The target is the small CPxCG-related zinc finger protein from Halobacteria.

Target sequence: MRCPNCGAPTVVFTIPEAVLDAMPETRPGAALCTRCLTVTPVDEPPDETPDWTAVHETFPTDDEAAATVGALLALVDSLALYRSEIEEIARHAESLGVDVMLVLDRLAADDGVDPHFDIDRRRAQLEQLLE

Starting antibody Fv, with heavy (HC) and light (LC) chains each numbered sequentially: VH: QVQLVQSGAEVKKPGASVKVSCKASGYTFTDNIINWMRQAPGQGLEWMGWISIYNGKKTYADKFQGRVTFTLDTSISTAYMELSRLRSDDTAVYYCARMRDTGDPDYFDYWGQGTLVTVSS VL: DVVMTQSPLSLPVTLGQPASISCRSSQSPLQSYVSVVVHWYLQKPGQSPQLLIYLNSNRASGVPDRFSGSGSGTDFTLKISRVEAEDVGVYYCMQVFLGRFTFGQGTKLEIK

Predicted starting complex, target first:
């Protein structure tokens, strides 16, 4: 599946049940762009665990942990509108052992990643929200 | 009191370039994003792009890609927009605007006074 | 690319009467997990635009309570309960999608 924003390959995944209630819309899956990080709803995600290293070589490899970060990336550019949902999803990722700030820092530093949003600014805002 | 003060009106010939300045005061410049808009005479507002003062990241509207450049001089709290290869339909008032200080930067809370750029042969 | 469509484009109103301006986003719900959020600006004659309503319904500082914003999905409305002479100008809705901002065409409000 190709990204509708930049045409790069996407990782298609199932939204974890634990965070479904935090998502603004109840859709079964999503596609995360490996270049611009655009997240698009998907109604029929495949059953297979995707290759999360296509996003970044150090991206979380546990499927629920990685998919929770994918769900976070769907909302983080809309922090004003979804503050509580973003906090819930980010804290769930942390409960699964993910260092969310480090993941965002690594995405920001990778020349192969060109986010559609100001990832450094949203990372700073998210850090304030979670303290 | 937040202010964005822009450079004065300019008259240019087709093919030239123009550089408009936007000087900020009354807030922490480095925690903001500056957006650029224009408005042709009798027309609506048109978004041109933004520049993040935090890290210098930029986005240009597709229409202006390849002709517009945003730059910063943080030492004097000033943003710049340069438009090259000017055409007569680039005649407009050009605005800078701040996305909100810390928190929720999705809307423009303060606007510069506008800079009229006239392109005529 | 998102298109914001305002209606009406011209709005003559009698002083003291209500006014209503609609704004519709072309953004499909199938394209995003996030809701469309709209902001409203007023550009008075000879002035720069100024923020009026943000995040659909919040009044900016100093904006009188006769202004209200509402809407959800792709349809949004700005209302003025009783138009005053100082309300003359052009009203713009705006949204952001994937880091790109889009204005409506503008609605020119005039006193009859």
């Amino acid at each position: 599946m190709r990204c509708p924003n930049c045409g790069a390959p996407t990782v298609v995944f199932t939204i974890p049940e634990a965070v479904l209630d935090a998502m603004p819309e109840t859709r079964p899956g999503a596609a995360l762009c490996t270049r611009c990080l655009t997240v698009t709803p998907v109604d029929e995600p495949p059953d297979e665990t995707p290759d999360w290293t296509a996003v970044h070589e150090t991206f979380p490899t546990d499927d629920e942990a990685a998919a929770t970060v994918g769900a976070l990336l769907a909302l983080v550019d809309s922090l004003a509108l979804y503050r509580s949902e973003i906090e819930e999803i980010a804290r769930h990722a942390e409960s699964l052992g993910v260092d969310v700030m480090l993941v965002l820092d690594r995405l920001a530093a990778d020349d192969g990643v060109d986010p559609h949003f100001d990832i450094d600014r949203r990372r700073a805002q998210l850090e304030q929200l979670l303290e | 009191q937040v202010q964005l003060v822009q450079s004065g009106a300019e008259v240019k010939k087709p093919g030239a370039s123009v550089k408009v300045s936007c000087k900020a005061s009354g807030y922490t410049f480095t925690d903001n994003i500056i957006n650029w808009m224009r408005q042709a005479p009798g027309q609506g507002l048109e978004w041109m792009g933004w520049i993040s003062i935090y890290n210098g990241k930029k986005t240009y509207a597709d229409k202006f890609q390849g002709r517009v450049t945003f730059t910063l001089d943080t030492s004097i709290s000033t943003a710049y927009m340069e438009l090259s290869r000017l055409r007569s339909d680039d005649t407009a008032v050009y605005y800078c605007a701040r996305m909100r200080d810390t928190g929720d930067p999705d809307y423009f809370d303060y606007w510069g006074q506008g800079t009229l750029v006239t392109v005529s042969s | 690319d998102v298109v914001m469509t305002q209606s009406p484009l011209s709005l003559p109103v009698t002083l003291g009467q209500p006014a209503s301006i609609s704004c519709r986003s072309s953004q499909s719900p199938l394209q995003s997990y996030v809701s469309v959020v709209v902001h409203w600006y007023l550009q008075k004659p000879g002035q720069s635009p100024q923020l009026l309503i943000y995040l659909n319904s919040n009044r900016a500082s100093g904006v009188p309570d006769r202004f209200s914003g509402s809407g959800s999905g792709t349809d949004f409305t700005l209302k003025i309960s009783r138009v005053e002479a100082e309300d003359v100008g052009v009203y713009y809705c705006m949204q952001v999608f994937l880091g790109r901002f889009t204005f409506g065409q503008g609605t020119k409000l005039e006193i009859k």

Every structure and binding effect here is a computed, presumably reasonable guess, and none is measured.

## Design 1: HC S52Y, Y54S, P105E

With HC S52Y, Y54S and P105E, predicted engagement of the target persists essentially unchanged. HC positions 52 and 55 lose hydrogen bonds to target Asp118, HC position 54 leaves target Asp120, and HC Glu105 only grazes target Arg121. The contacts don't explain why this costs so little. The start remains our baseline.

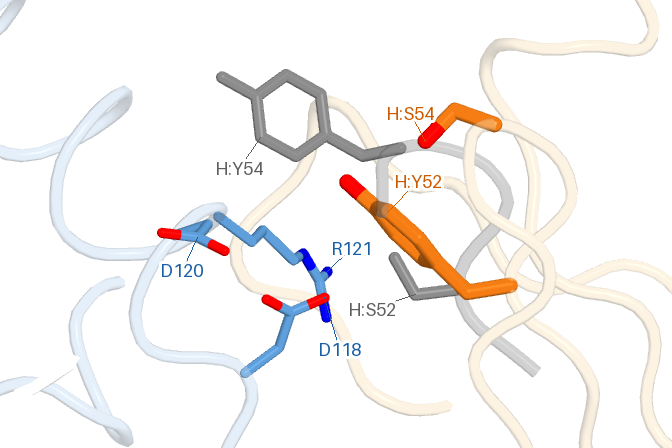
HC S52Y and Y54S near target Asp118, Asp120 and Arg121, with old side chains gray, new ones orange and target residues blue. Here and below, any dashes link polar atoms that lie close in one sampled model; only those that persist from model to model count as bonds in the text.

## Design 2: HC D104G

Next, HC D104G: predicted binding goes up sharply. The aspartate hardly reaches target Ala80, whereas glycine hydrogen-bonds to it, backbone to backbone. HC Gly103 now bonds to target Leu79 and Arg122, and HC Asp101 forms a salt bridge with that arginine. Shedding the side chain probably lets the loop settle closer. This becomes the baseline.

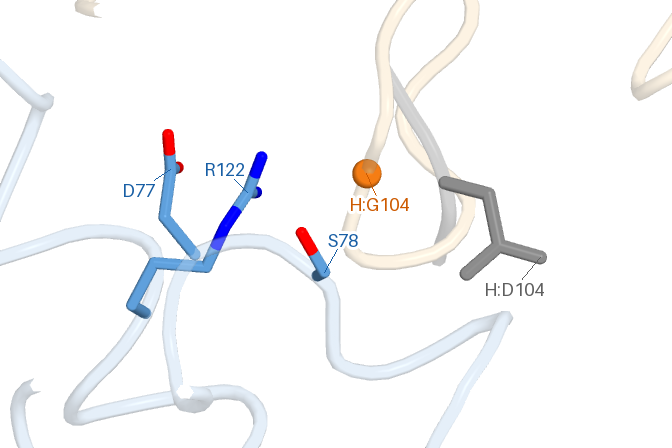
HC D104G near target Asp77, Ser78 and Arg122, with the old binder overlaid on the new pose.

## Design 3: HC Y54A, G104A; LC V37Y

The sequence containing HC Y54A, HC G104A and LC V37Y is predicted to bind much more loosely. LC Tyr37 still rests against target Leu81, but HC Ala54 loses target Asp120, and the HC backbone bonds to target Leu79, Ala80 and Arg122 disappear. Even a methyl group may crowd HC position 104, though its effect isn't isolated.

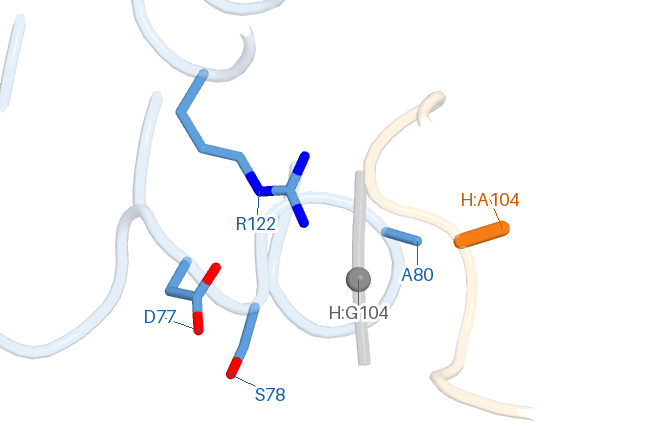
HC G104A near target Asp77, Ser78, Ala80 and Arg122.

## Design 4: HC Y54R, G103S; LC S32G

HC Y54R and G103S with LC S32G are worth a look, because they greatly impair predicted binding. HC Ser103 lacks glycine's bonds to target Leu79 and Arg122, HC Arg54 leaves target Asp120, and LC position 32 stays peripheral. A new salt bridge from HC Lys57 to target Asp120 apparently cannot compensate.

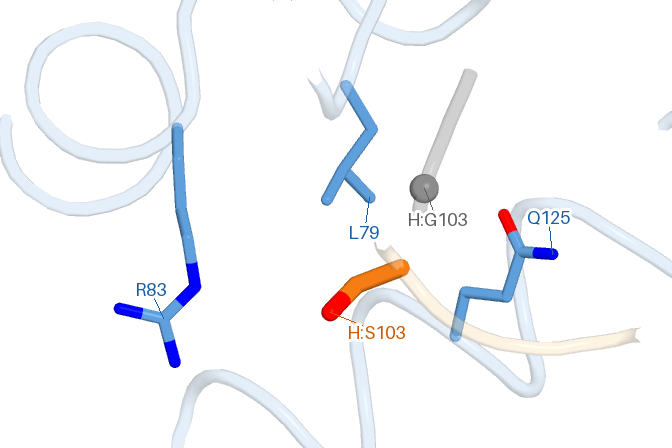
HC G103S near target Leu79, Arg83 and Gln125, with the old binder overlaid on the new pose.

## Design 5: HC Y54Q, G104K; LC L30E

Now the change is HC Y54Q and G104K plus LC L30E, and the modelled hold is far looser. HC Lys104 loses the backbone bond to target Ala80, HC Gln54 gives up packing against target Asp120, and LC position 30 remains marginal. This again suggests that HC position 104 suits glycine, although losing the tyrosine may contribute.

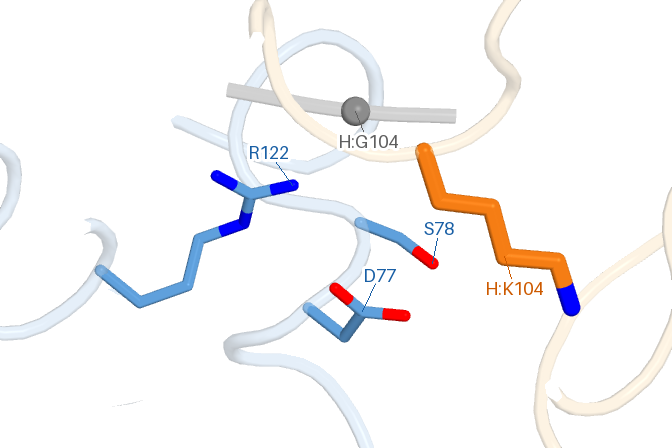
HC G104K near target Asp77, Ser78 and Arg122.

## Design 6: LC L98Y

With LC L98Y, predicted engagement wanes sharply. Leucine nestles against target Asn5, Thr38 and His116. Tyrosine adds a hydrogen bond to the target's Val39 backbone but loses Asn5, while HC Asn55 loses its bond to target Asp120. The larger ring may shift the fit across both chains.

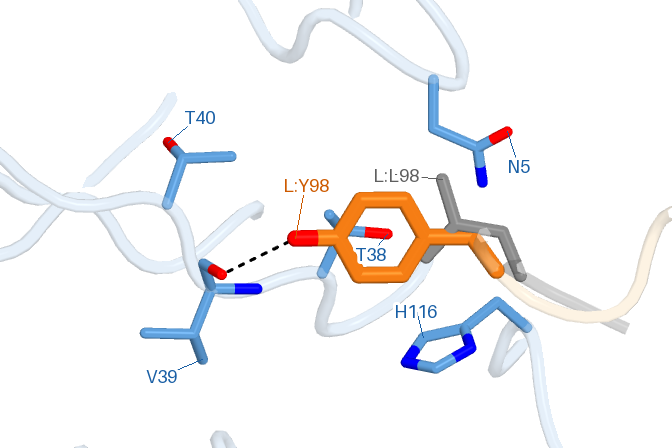
LC L98Y near target Asn5, Thr38, Val39, Thr40 and His116.

## Design 7: HC Y54L, T102F, G103F

For HC Y54L, T102F and G103F, computed binding goes down. Leucine preserves packing against target Asp120, and both phenylalanines lie against target Gln125 and Gln128. However, the backbone bonds of HC Gly103 and the salt bridges of HC Asp101 vanish. Added bulk seems a poor exchange for those polar contacts.

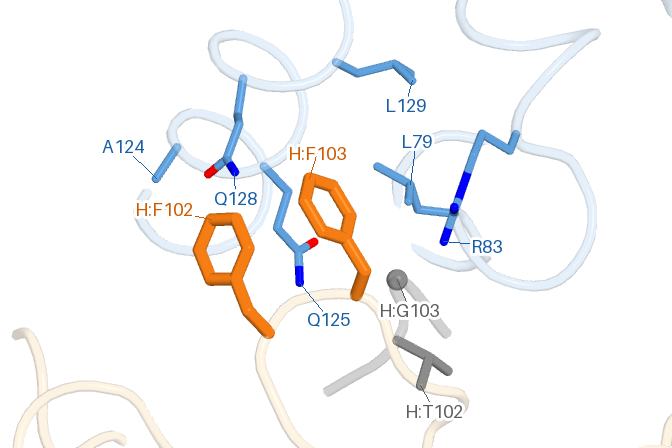
HC T102F and G103F near target Leu79, Arg83, Gln125 and Gln128, with the old binder overlaid on the new pose.

## Design 8: HC D101S; LC Q31N, Y33P

The sequence containing HC D101S, LC Q31N and LC Y33P is expected to bind far more loosely. HC Ser101 loses the salt bridges to target Arg121 and Arg122, and LC Asn31 drops its faint contacts. LC Pro33 abandons the tyrosine's pocket, lined by target Ile15, Met23, Pro41 and Ala74. The whole pose changes, so individual effects are hard to separate.

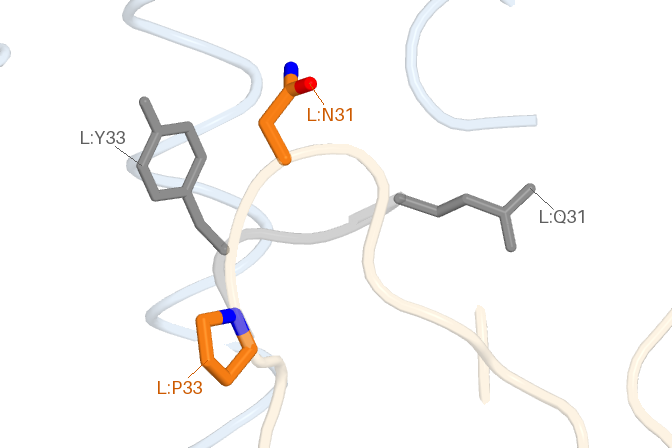
LC Q31N and Y33P, with the old binder overlaid on the new pose and no target residue close enough to draw.

## Design 9: HC S52D, N55L; LC Y33W

HC S52D and N55L with LC Y33W deserve a look, because they impair predicted binding. HC Asp52 pairs with target Arg121 but sits beside target Asp118, where like charges probably repel. HC Leu55 cannot make asparagine's side-chain hydrogen bonds. LC Trp33 fills the pocket, without tyrosine's bonds to the target backbone.

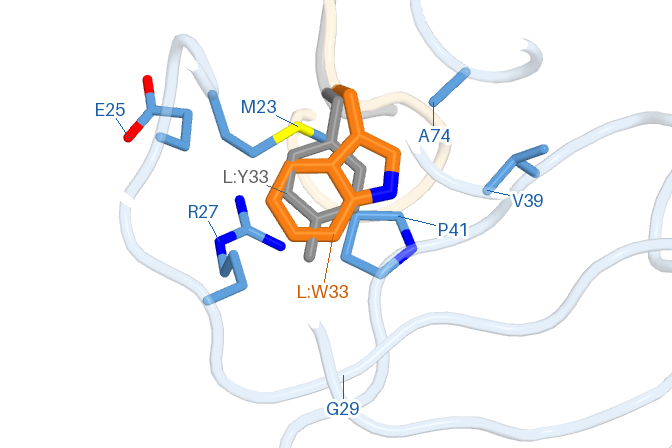
LC Y33W near target Met23, Glu25, Arg27, Val39, Pro41 and Ala74.

## Design 10: LC Y33F

The substitution is LC Y33F alone, and the predicted hold is about the same. Removing the hydroxyl ends the bonds to the backbones of target Arg27 and Gly29, yet the ring keeps most of its packing. The ring therefore seems to matter more than the hydroxyl. The baseline stays Design 2.

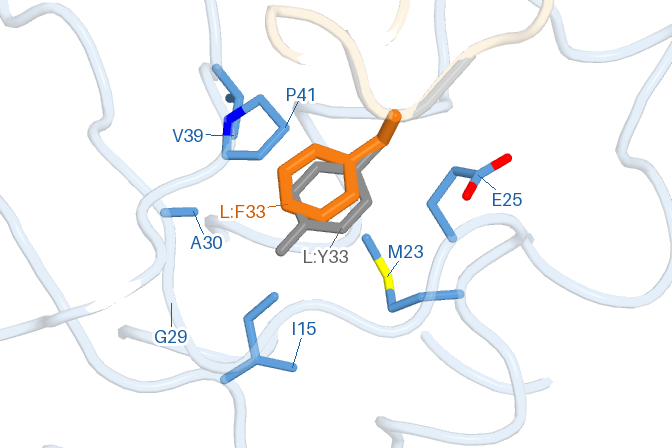
LC Y33F near target Ile15, Met23, Ala30, Val39 and Pro41.

## Design 11: HC R100D; LC Y33F, S35K

With HC R100D, LC Y33F and LC S35K, predicted engagement intensifies. HC Asp100 makes a backbone hydrogen bond to target Arg121, where arginine has no lasting contact. LC Lys35 keeps serine's backbone bond to target Tyr82 and trades the side-chain bond for packing against target Leu81. HC Asp101, meanwhile, loses its salt bridges.

Since LC Y33F alone is neutral, the gain plausibly involves lysine's long carbon chain or removing positive charge near the target's arginines. All three substitutions enter the baseline.

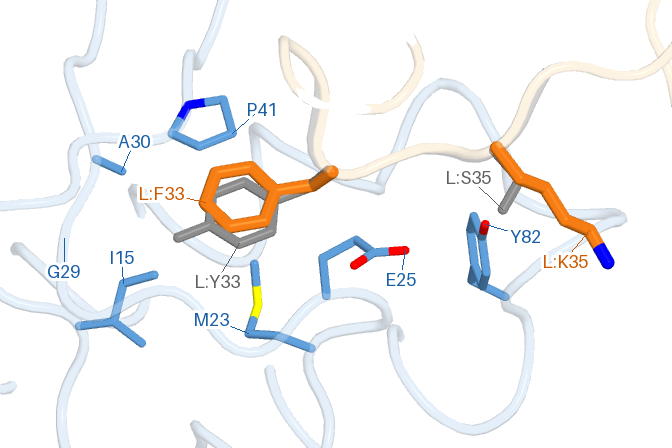
LC Y33F and S35K near target Ile15, Met23, Pro41 and Tyr82.

## Design 12: HC S52H

On to HC S52H: predicted binding goes down. Histidine retains serine's hydrogen bond to target Asp118 and adds packing there and on target Arg121, while HC Ile33 loses its packing against that aspartate. These contacts don't readily explain the decline.

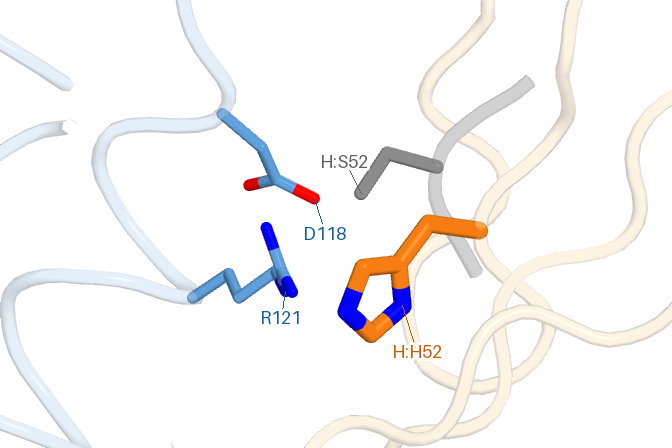
HC S52H near target Asp118 and Arg121.

## Design 13: LC G99P

The sequence containing LC G99P is predicted to bind much more loosely. Proline presses against target His116, which glycine only brushes, but neighboring LC Leu98 leaves target Asn5, Thr38 and His116 for Asp77. The constrained backbone probably pulls that leucine out of place.

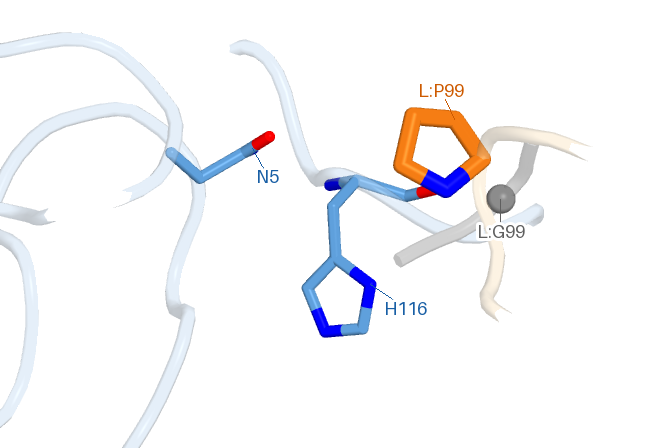
LC G99P near target Asn5 and His116.

## Design 14: LC F33M

LC F33M merits a look, because it impairs modelled binding. Methionine keeps target Ala30, Val39 and Pro41 and finds other neighbors, but loses target Ile15, Met23 and Arg27. A flexible chain seems to fill this pocket less well than a flat ring.

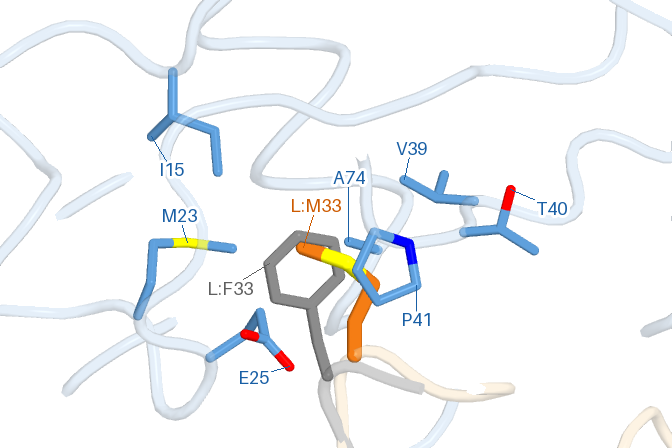
LC F33M near target Ile15, Met23, Glu25, Val39 and Pro41.

## Design 15: LC L30M

The substitution is LC L30M, and the predicted hold is neither clearly tighter nor looser. Both side chains merely skim target Arg27 and Pro41, with methionine also grazing Asp43, which suggests a tolerant edge position. The baseline keeps leucine.

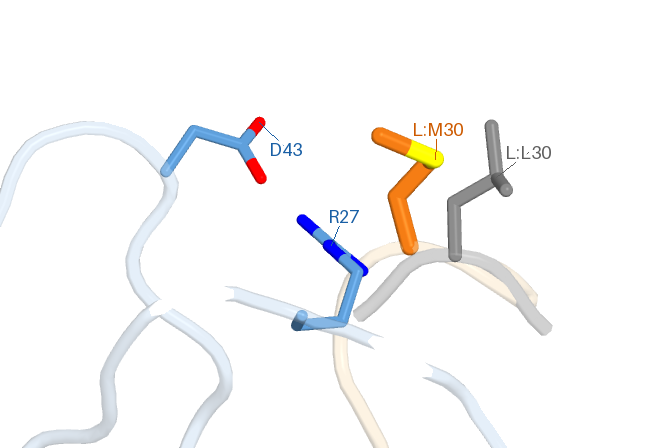
LC L30M near target Arg27 and Asp43.

## Design 16: HC M99A

With HC M99A, predicted engagement intensifies. Neither residue does more than brush target Arg121. Further along, however, HC Gly103 and Gly104 regain backbone bonds to target Leu79 and Ala80 that the baseline lacks, and HC Pro105 shifts from target Ala80 to Ser78. The smaller side chain likely gives the loop room to settle. This substitution is kept.

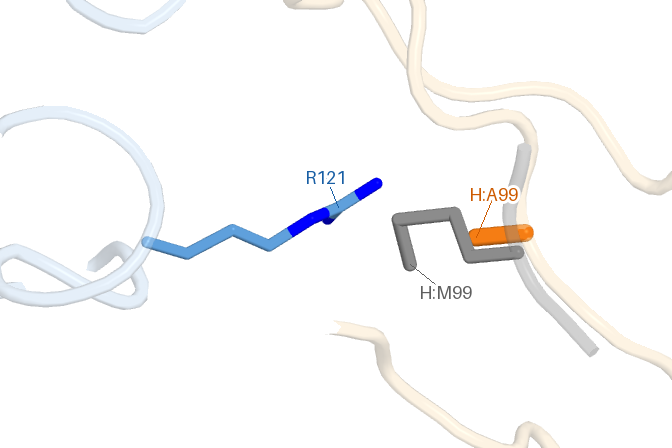
HC M99A near target Arg121.

## What the predictions favor

Design 16 is the best overall, with far stronger predicted binding than the start. It carries HC M99A, R100D and D104G, plus LC Y33F and S35K.

Its sequence: VH: QVQLVQSGAEVKKPGASVKVSCKASGYTFTDNIINWMRQAPGQGLEWMGWISIYNGKKTYADKFQGRVTFTLDTSISTAYMELSRLRSDDTAVYYCARADDTGGPDYFDYWGQGTLVTVSS VL: DVVMTQSPLSLPVTLGQPASISCRSSQSPLQSFVKVVVHWYLQKPGQSPQLLIYLNSNRASGVPDRFSGSGSGTDFTLKISRVEAEDVGVYYCMQVFLGRFTFGQGTKLEIK

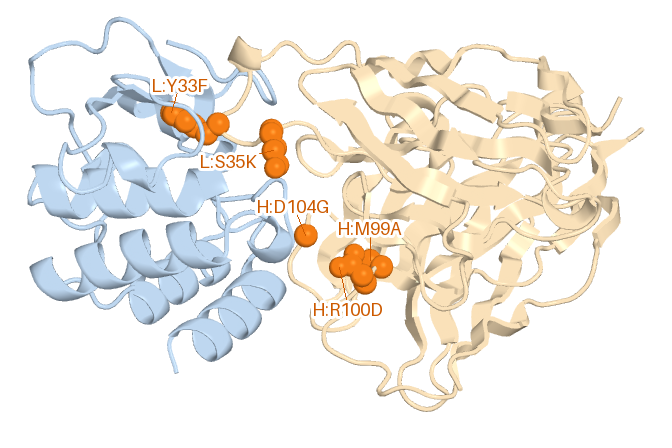
The final complex, with the target pale blue, the binder pale orange and side chains that differ from the start as orange spheres.

On the heavy chain, the predictions favor glycines at 103 and 104, laying bare backbone against target Leu79 and Ala80, helped by a small residue at HC 99. Acidic HC Asp106 complements target Arg121 and Arg122. Compact, neutral donors, HC Ser52 and Asn55, meet the target's Asp118 and Asp120 patch, though some change is tolerated there.

On the light chain, they favor phenylalanine or tyrosine at 33 for the pocket around target Met23 and Pro41. LC Lys35 and Val37 cover target Leu81, while LC Leu98, beside a flexible Gly99, fits target Asn5, Thr38 and His116.

The predictions argue against side chains at HC 103 and 104, proline at LC 33 or 99, methionine at LC 33, tyrosine at LC 98, and histidine or aspartate at HC 52. Those warnings are firmest where the substitution is made alone.